# Side-chain preferences of a nanobody against a PilZ domain-containing protein

Target, a PilZ domain-containing protein from Pseudomonadota: MQPIEHNYSEKRDFIRMKLDTPVTIRCEGRESVALCRDLSASGLLLEAQSELAPGDHLRVSIPSTHETLTGLELEARVVRCERLGPGRHSLGLSIVAIH

Starting nanobody (VHH): QLQLVESGGGLVQAGGSMRLSCAASGSISSLYTGWHRQAPGKQRELVAAILAGFIIYDDSVKGRFTISRDNTKNTVYLQMNSLKVEDTAVYYCARNARRGGENTEYWGQGTQVTVSS

The site combined hydrophobic strand residues of the target, including Ile15, Met17, Leu39, Ile62, Leu72, Ile95 and Ile98, with loop residues such as Phe14, Leu19, Ala41, His66 and Leu69. The starting nanobody met this surface with all three CDRs and part of its framework. Residues are numbered sequentially along each chain, not by an antibody scheme. All structures and effects on binding described here were computed, not measured.

Each trial introduced a mutation into the current lead, meaning the best design up to that point, and was judged against it.

## 1. F54E

The F54E variant was predicted to bind worse than the starting design and was set aside. In CDR2, Phe54 had rested against target Met1, Ile4, Met17, Leu19, Thr21, Leu39 and Ile62. With glutamate, the complex could not be modelled reliably. A carboxylate is costly to strip of water, and these mostly nonpolar surroundings probably offered little in return.

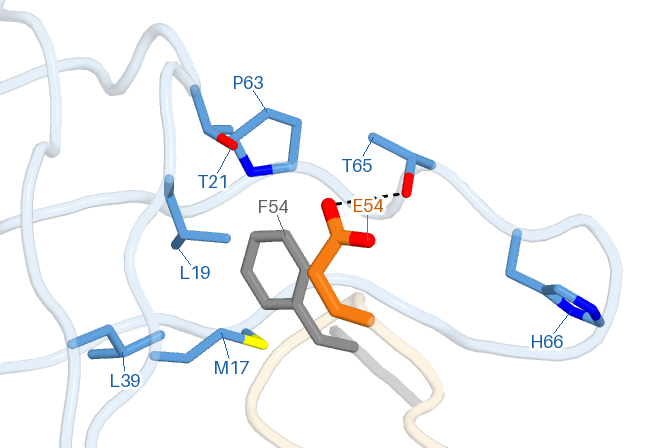
F54E near target Met17, Leu19, Thr21 and Leu39, with the old side chain in gray, the new one in orange and target residues in blue. Each close-up shows one of several predicted models, with close polar atoms joined by dashes; only those that persist from model to model count as bonds in the text.

## 2. E105M

E105M left predicted affinity about the same and was not retained. Glutamate and methionine at this CDR3 position both lay against target Phe14, while binder Arg98 lost its contact with target Ser42. The aliphatic part of either side chain may have been enough to meet the ring.

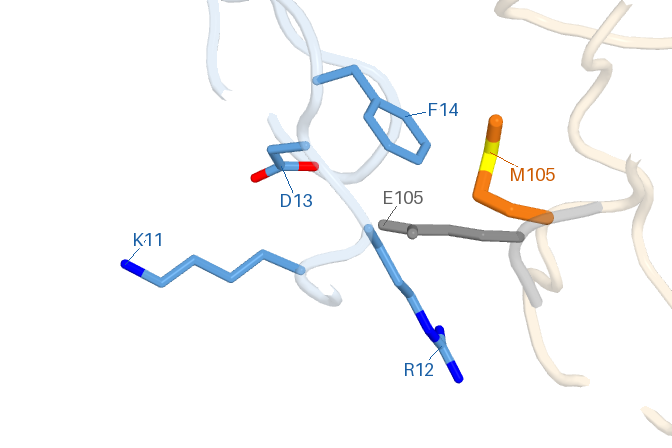
E105M beside target Lys11, Arg12, Asp13 and Phe14.

## 3. S29L

No appreciable change in affinity was expected from S29L, so serine stayed. Ser29 in CDR1 had contacted target Ile98, whereas the larger leucine only grazed it, and binder Leu46 parted from target Tyr8. The added hydrocarbon apparently found no useful surface to cover.

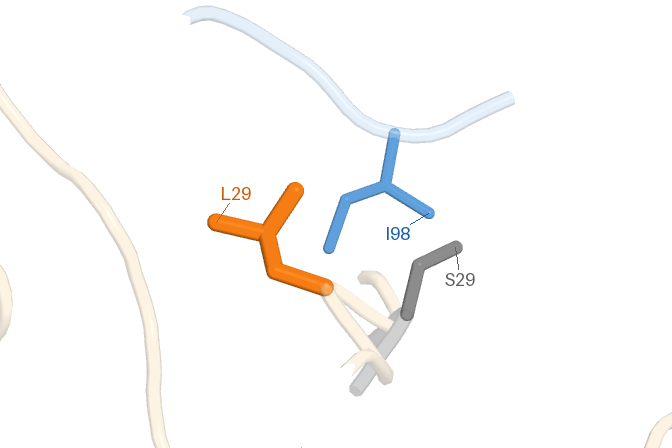
S29L next to target Ile98.

## 4. F54V

F54V was expected to reduce affinity, and the starting design remained the current lead. No dependable binding geometry emerged for this variant. Valine preserved the hydrophobic character of the CDR2 position, but was probably too short to span target Met17, Leu19, Leu39 and Ile62 as phenylalanine had.

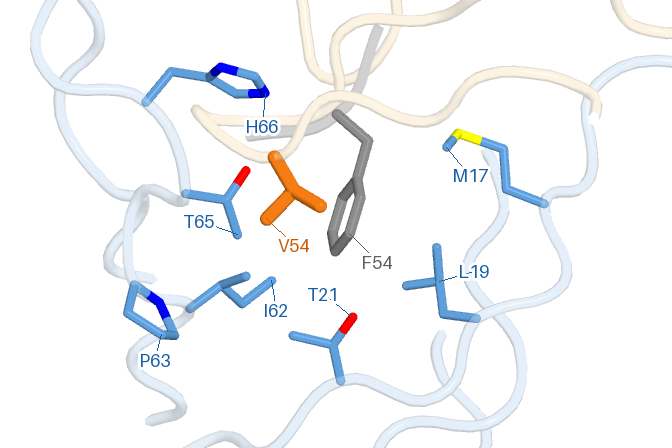
F54V among target Met17, Leu19, Thr21 and Ile62.

## 5. D58P

With D58P, the nanobody was predicted to bind better, and this variant became the current lead. Aspartate and proline at this CDR2 position both merely brushed target Tyr8. The differences lay in CDR3: binder Arg98 left target Ser42 but gained packing with target Val96 and a hydrogen bond to its backbone, while binder Asn103 gained a hydrogen bond to the backbone of target Ala41. Proline restricts backbone motion and may have acted indirectly, as its own contact did not explain the gain.

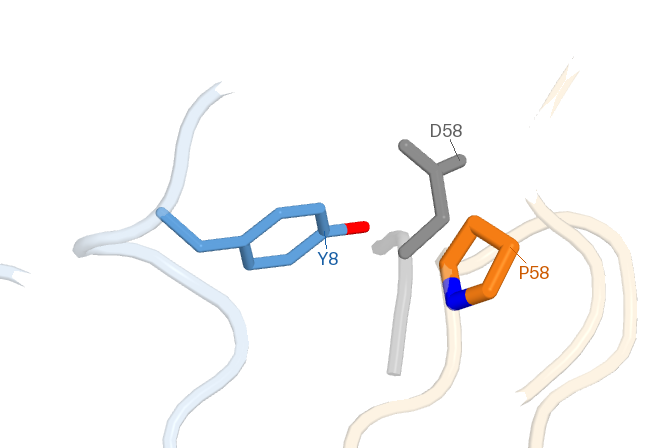
D58P near target Tyr8.

## 6. Y32G

Y32G was predicted to make binding far worse and was dropped. Tyr32 in CDR1 had lain against target Phe14 and Ile15, and the glycine variant could not be placed on the target with confidence. Removing the side chain presumably sacrificed that packing and may also have loosened the loop.

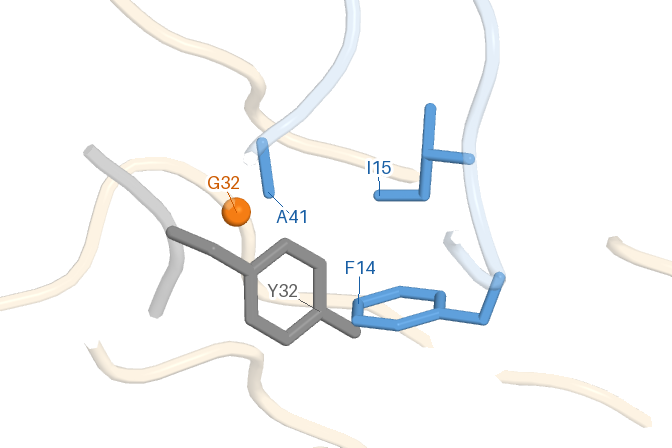
Y32G with target Phe14, Ile15 and Ala41.

## 7. P58L

The P58L variant was predicted to bind worse, so proline was kept. Its marginal contact with target Tyr8 gave way to no persistent target contact for leucine. That proline outperformed both a charged and a hydrophobic residue suggested a role in shaping the backbone.

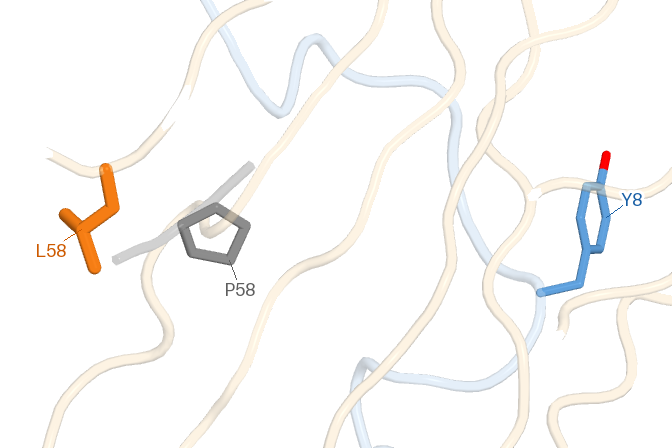
P58L in the vicinity of target Tyr8.

## 8. Y32I

A large reduction in affinity was expected from Y32I, which was not adopted. The variant yielded no trustworthy model of the complex. Although hydrophobic, the short, β-branched isoleucine probably could not reproduce the broad, flat surface that binder Tyr32 offered to target Phe14 and Ile15.

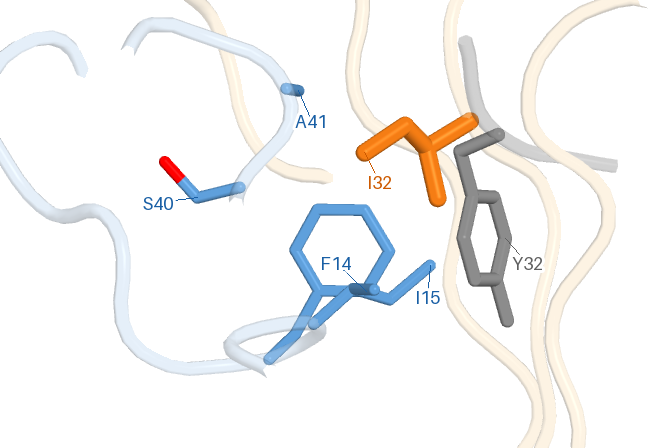
Y32I beside target Phe14, Ile15, Ser40 and Ala41.

## 9. L31I

L31I was expected to enhance affinity and joined D58P in the current lead. Leu31 in CDR1 had touched target Ala41, Leu72, Ile95 and Ile98, and isoleucine kept these contacts except for Ile95. Wider contact therefore did not account for the improvement. Because the side chains are isomers, branching closer to the backbone may have suited the shape of this hydrophobic patch or steadied the loop.

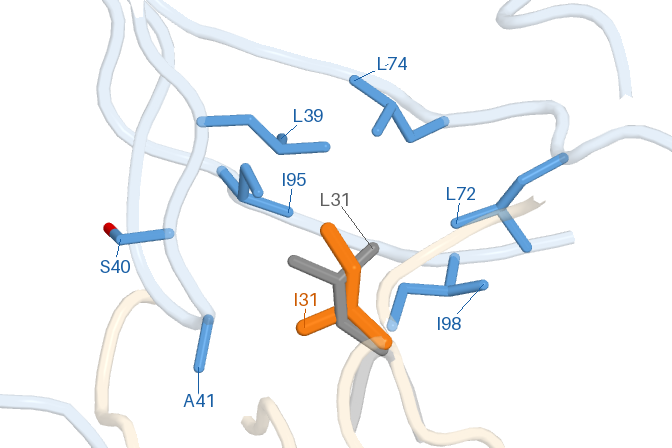
L31I among target Ala41, Leu72, Leu74, Ile95 and Ile98.

## 10. Y32M

Carrying Y32M, the nanobody was predicted to bind far worse, and tyrosine stayed. The bound arrangement was again uncertain. Methionine is longer and more adaptable than isoleucine, yet it was no substitute for tyrosine against target Phe14 and Ile15. The series suggested a need for the aromatic ring, although no variant separated the ring's role from that of the hydroxyl.

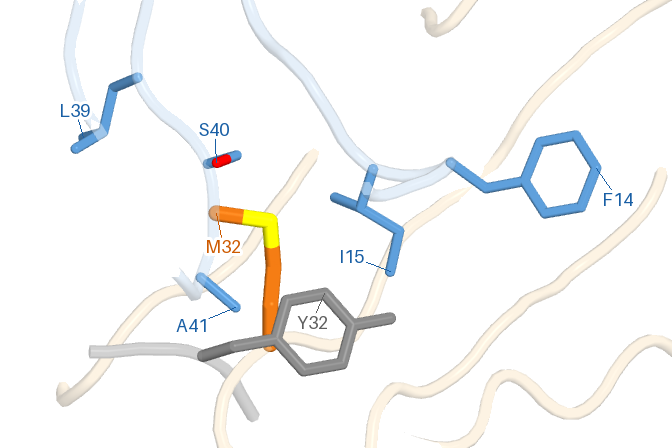
Y32M near target Phe14, Ile15, Leu39 and Ala41.

## 11. F54E

Introduced into the D58P + L31I background, F54E was expected to reduce affinity sharply and was discarded. Here binder Phe54 contacted target Met17, Leu19, Thr21, Leu39, Ile62 and Thr65, while glutamate once more gave no reliable placement. The mutations elsewhere had apparently not made a charge tolerable on this largely nonpolar surface.

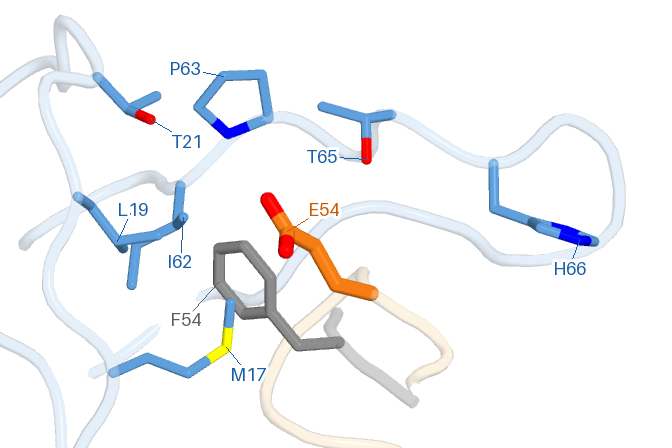
F54E with target Met17, Leu19, Thr21, Ile62 and Thr65.

## 12. F54L

The F54L variant was predicted to bind far worse, leaving the current lead unchanged. Its position on the target could not be established with confidence. Leucine is often a mild replacement for phenylalanine, so the result suggested that the surface around target Met17, Leu19 and Leu39 called for the reach or flatness of a ring as well as hydrophobicity.

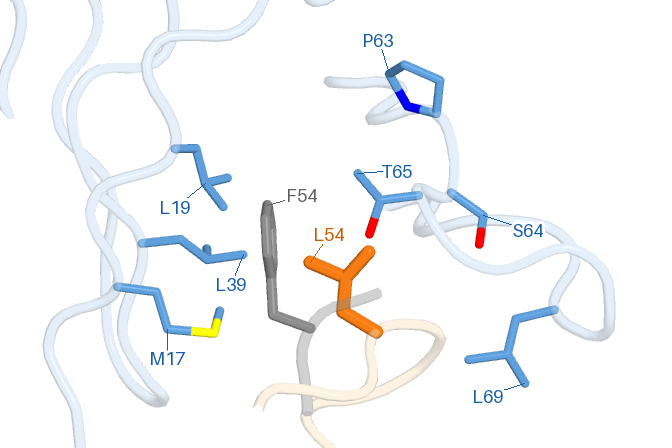
F54L beside target Met17, Leu19, Leu39 and Thr65.

## 13. N96I

N96I was expected to reduce affinity and was not carried forward. Asn96 in CDR3 had touched target Ala41 and hydrogen-bonded to its backbone. Isoleucine contacted target Ile15, Ser40 and Ala41, but its side chain could not form that bond, and the nanobody shifted on the target.

In the new arrangement, binder Ile31 exchanged target Ala41 for Leu39, binder Tyr32 exchanged target Phe14 for Met17, and binder Leu51 exchanged target Ile15 for Leu19. The directional hydrogen bond may have helped hold the loops in register.

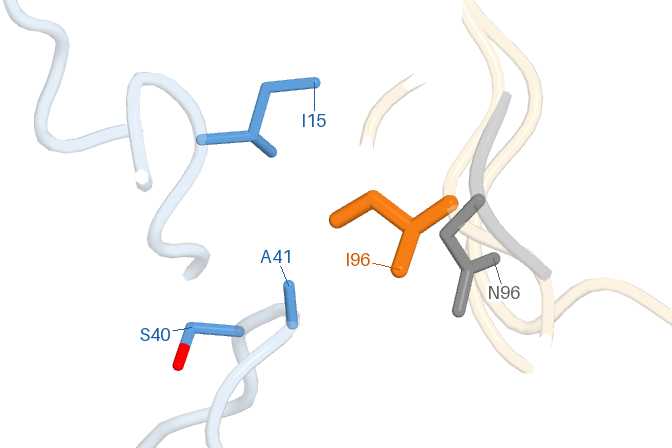
N96I near target Ile15, Ser40 and Ala41, with the old binder laid onto the new pose.

## 14. Y57W

Worse binding was predicted for Y57W, and the mutation was rejected. Tyr57 in CDR2 had made no lasting contact with the target. Tryptophan reached target His66, but binder Leu51 lost its packing against target Ile15. Accommodating the larger ring may have disturbed CDR2 more than the new contact could repay.

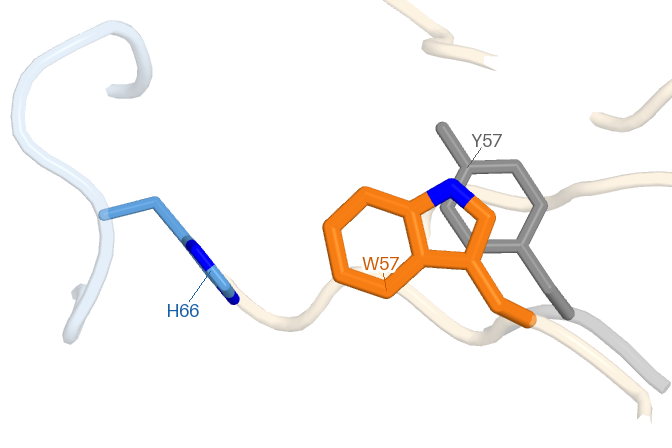
Y57W next to target His66.

## 15. I55Y

The I55Y variant was predicted to bind worse, so isoleucine remained. In CDR2, Ile55 had rested on target His66 and Leu69, with a backbone hydrogen bond to His66. Tyrosine kept only the His66 packing, and a bond between the backbones of binder Gly53 and target Thr65 also disappeared. The bulkier side chain plausibly prevented the close approach of the two loops that these bonds required.

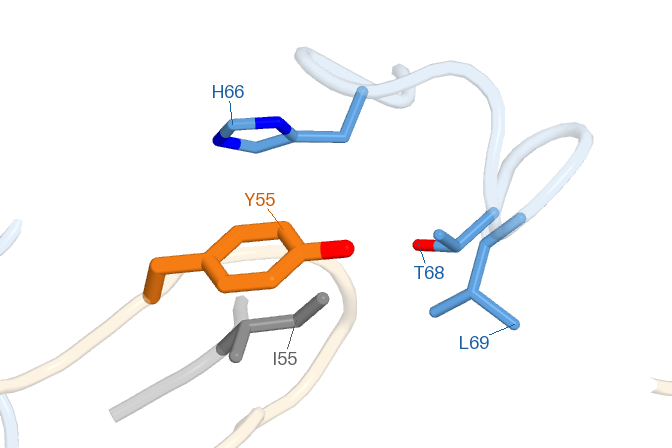
I55Y with target His66, Thr68 and Leu69.

## 16. F54R

F54R was expected to reduce affinity greatly and was not kept. No convincing bound model was obtained. Arginine has ample length and a planar end, but it is flexible and charged, and probably matched target Met17, Leu19, Leu39 and Ile62 poorly. Neither sign of charge had suited this CDR2 position.

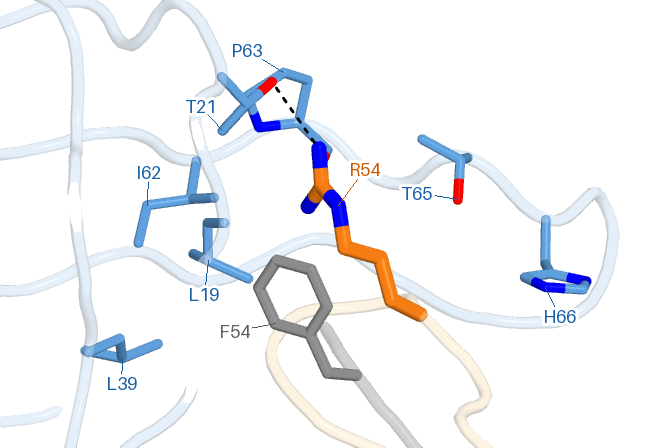
F54R among target Leu19, Thr21, Leu39 and Ile62.

## 17. F54V

Repeated on the D58P + L31I design, F54V was predicted to make binding far worse, and phenylalanine was retained. As before, the geometry of the complex was unresolved. The result in both backgrounds supported the inference that a small aliphatic group could not cover the target surface between Met17 and Ile62.

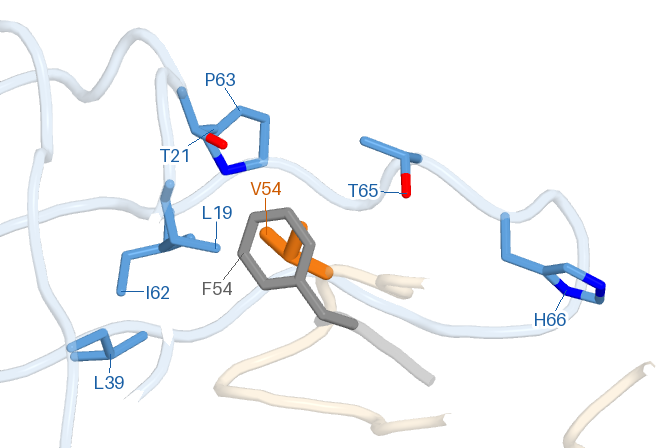
F54V near target Leu19, Thr21, Leu39, Ile62 and Thr65.

## 18. R98I

The R98I variant was predicted to bind far better and became the current lead. Arg98 in CDR3 had touched target Ser42 and hydrogen-bonded to the backbone of target Ile95. The new isoleucine instead packed against target Ile95 and the target's own Ile98. Binder Ile31 also gained contact with target Ile95 while losing target Leu72.

CDR1 and CDR3 thus converged on the same nonpolar patch. Burying a compact hydrocarbon there was probably worth more than a hydrogen bond from a flexible, strongly hydrated arginine.

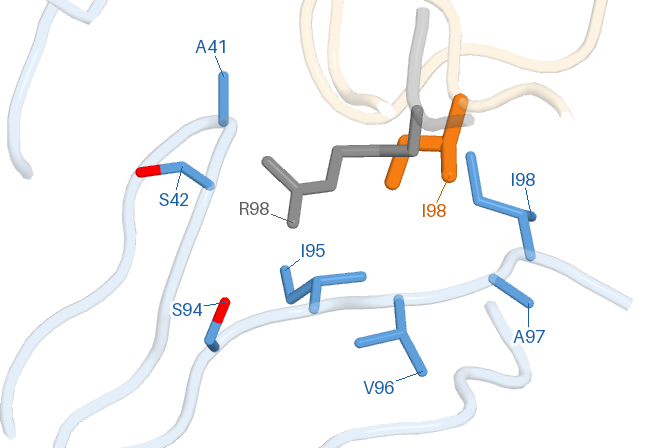
R98I beside target Ser42, Ile95, Val96 and Ile98.

## 19. I31F

I31F was expected to reduce affinity severely, and isoleucine was kept. Binder Ile31 had contacted target Ala41, Leu74, Ile95 and Ile98. Phenylalanine retained these and also reached target Leu39, Ser40, Ile62 and Leu72, while binder Asn96 lost its packing against target Ala41. The broader contact may have reflected crowding, with a rigid ring occupying space better suited to a smaller side chain.

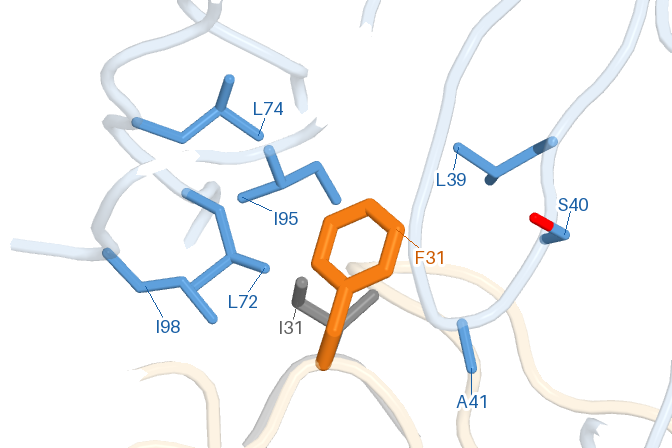
I31F among target Leu39, Ala41, Leu72, Leu74, Ile95 and Ile98.

## The resulting design

The best design overall carried L31I + D58P + R98I. It was predicted to bind far better than the starting nanobody, and its interface was modelled with confidence.

Final sequence: QLQLVESGGGLVQAGGSMRLSCAASGSISSIYTGWHRQAPGKQRELVAAILAGFIIYPDSVKGRFTISRDNTKNTVYLQMNSLKVEDTAVYYCARNAIRGGENTEYWGQGTQVTVSS

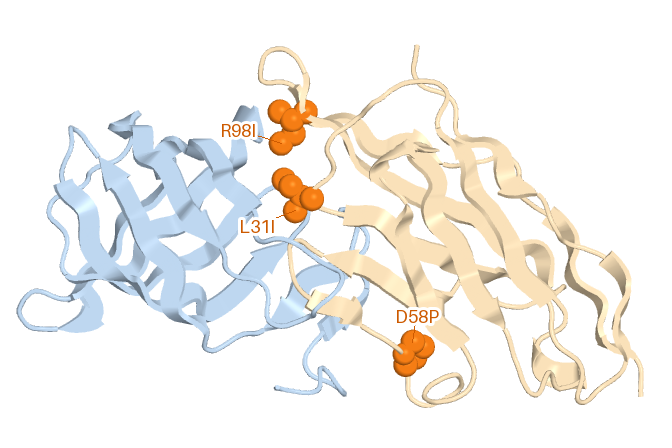
The whole final complex, with the target in pale blue, the binder in pale orange and the side chains introduced by L31I + D58P + R98I as orange spheres.

## What the target wanted from a binder

The predictions favored hydrophobic side chains matched in shape to each part of the site. Binder Phe54 covered the surface around target Met17, Leu19 and Leu39, and binder Tyr32 met target Phe14 and Ile15. Every replacement tried for these aromatic residues lowered predicted affinity. The patch around target Ile95 and Ile98 instead favored isoleucine, over leucine and phenylalanine at binder position 31 and over arginine at binder position 98.

Around these contacts, the predictions favored binder Asn96 with its hydrogen bond to the backbone of target Ala41, binder Ile55 against target His66 and Leu69, and proline at binder position 58, possibly for its effect on the backbone. Binder Leu46, Leu51 and Ile56 added packing around target Ile15, as binder Ala94 and Trp107 did at target Phe14, but none of these was varied. The mutations tried at binder positions 29 and 105 made little difference.

The changes to avoid, by these predictions, were charged or smaller aliphatic residues at binder position 54, loss of the ring at 32, a nonpolar replacement at 96, and bulkier aromatic residues at 31, 55 or 57, even where they touched more of the target.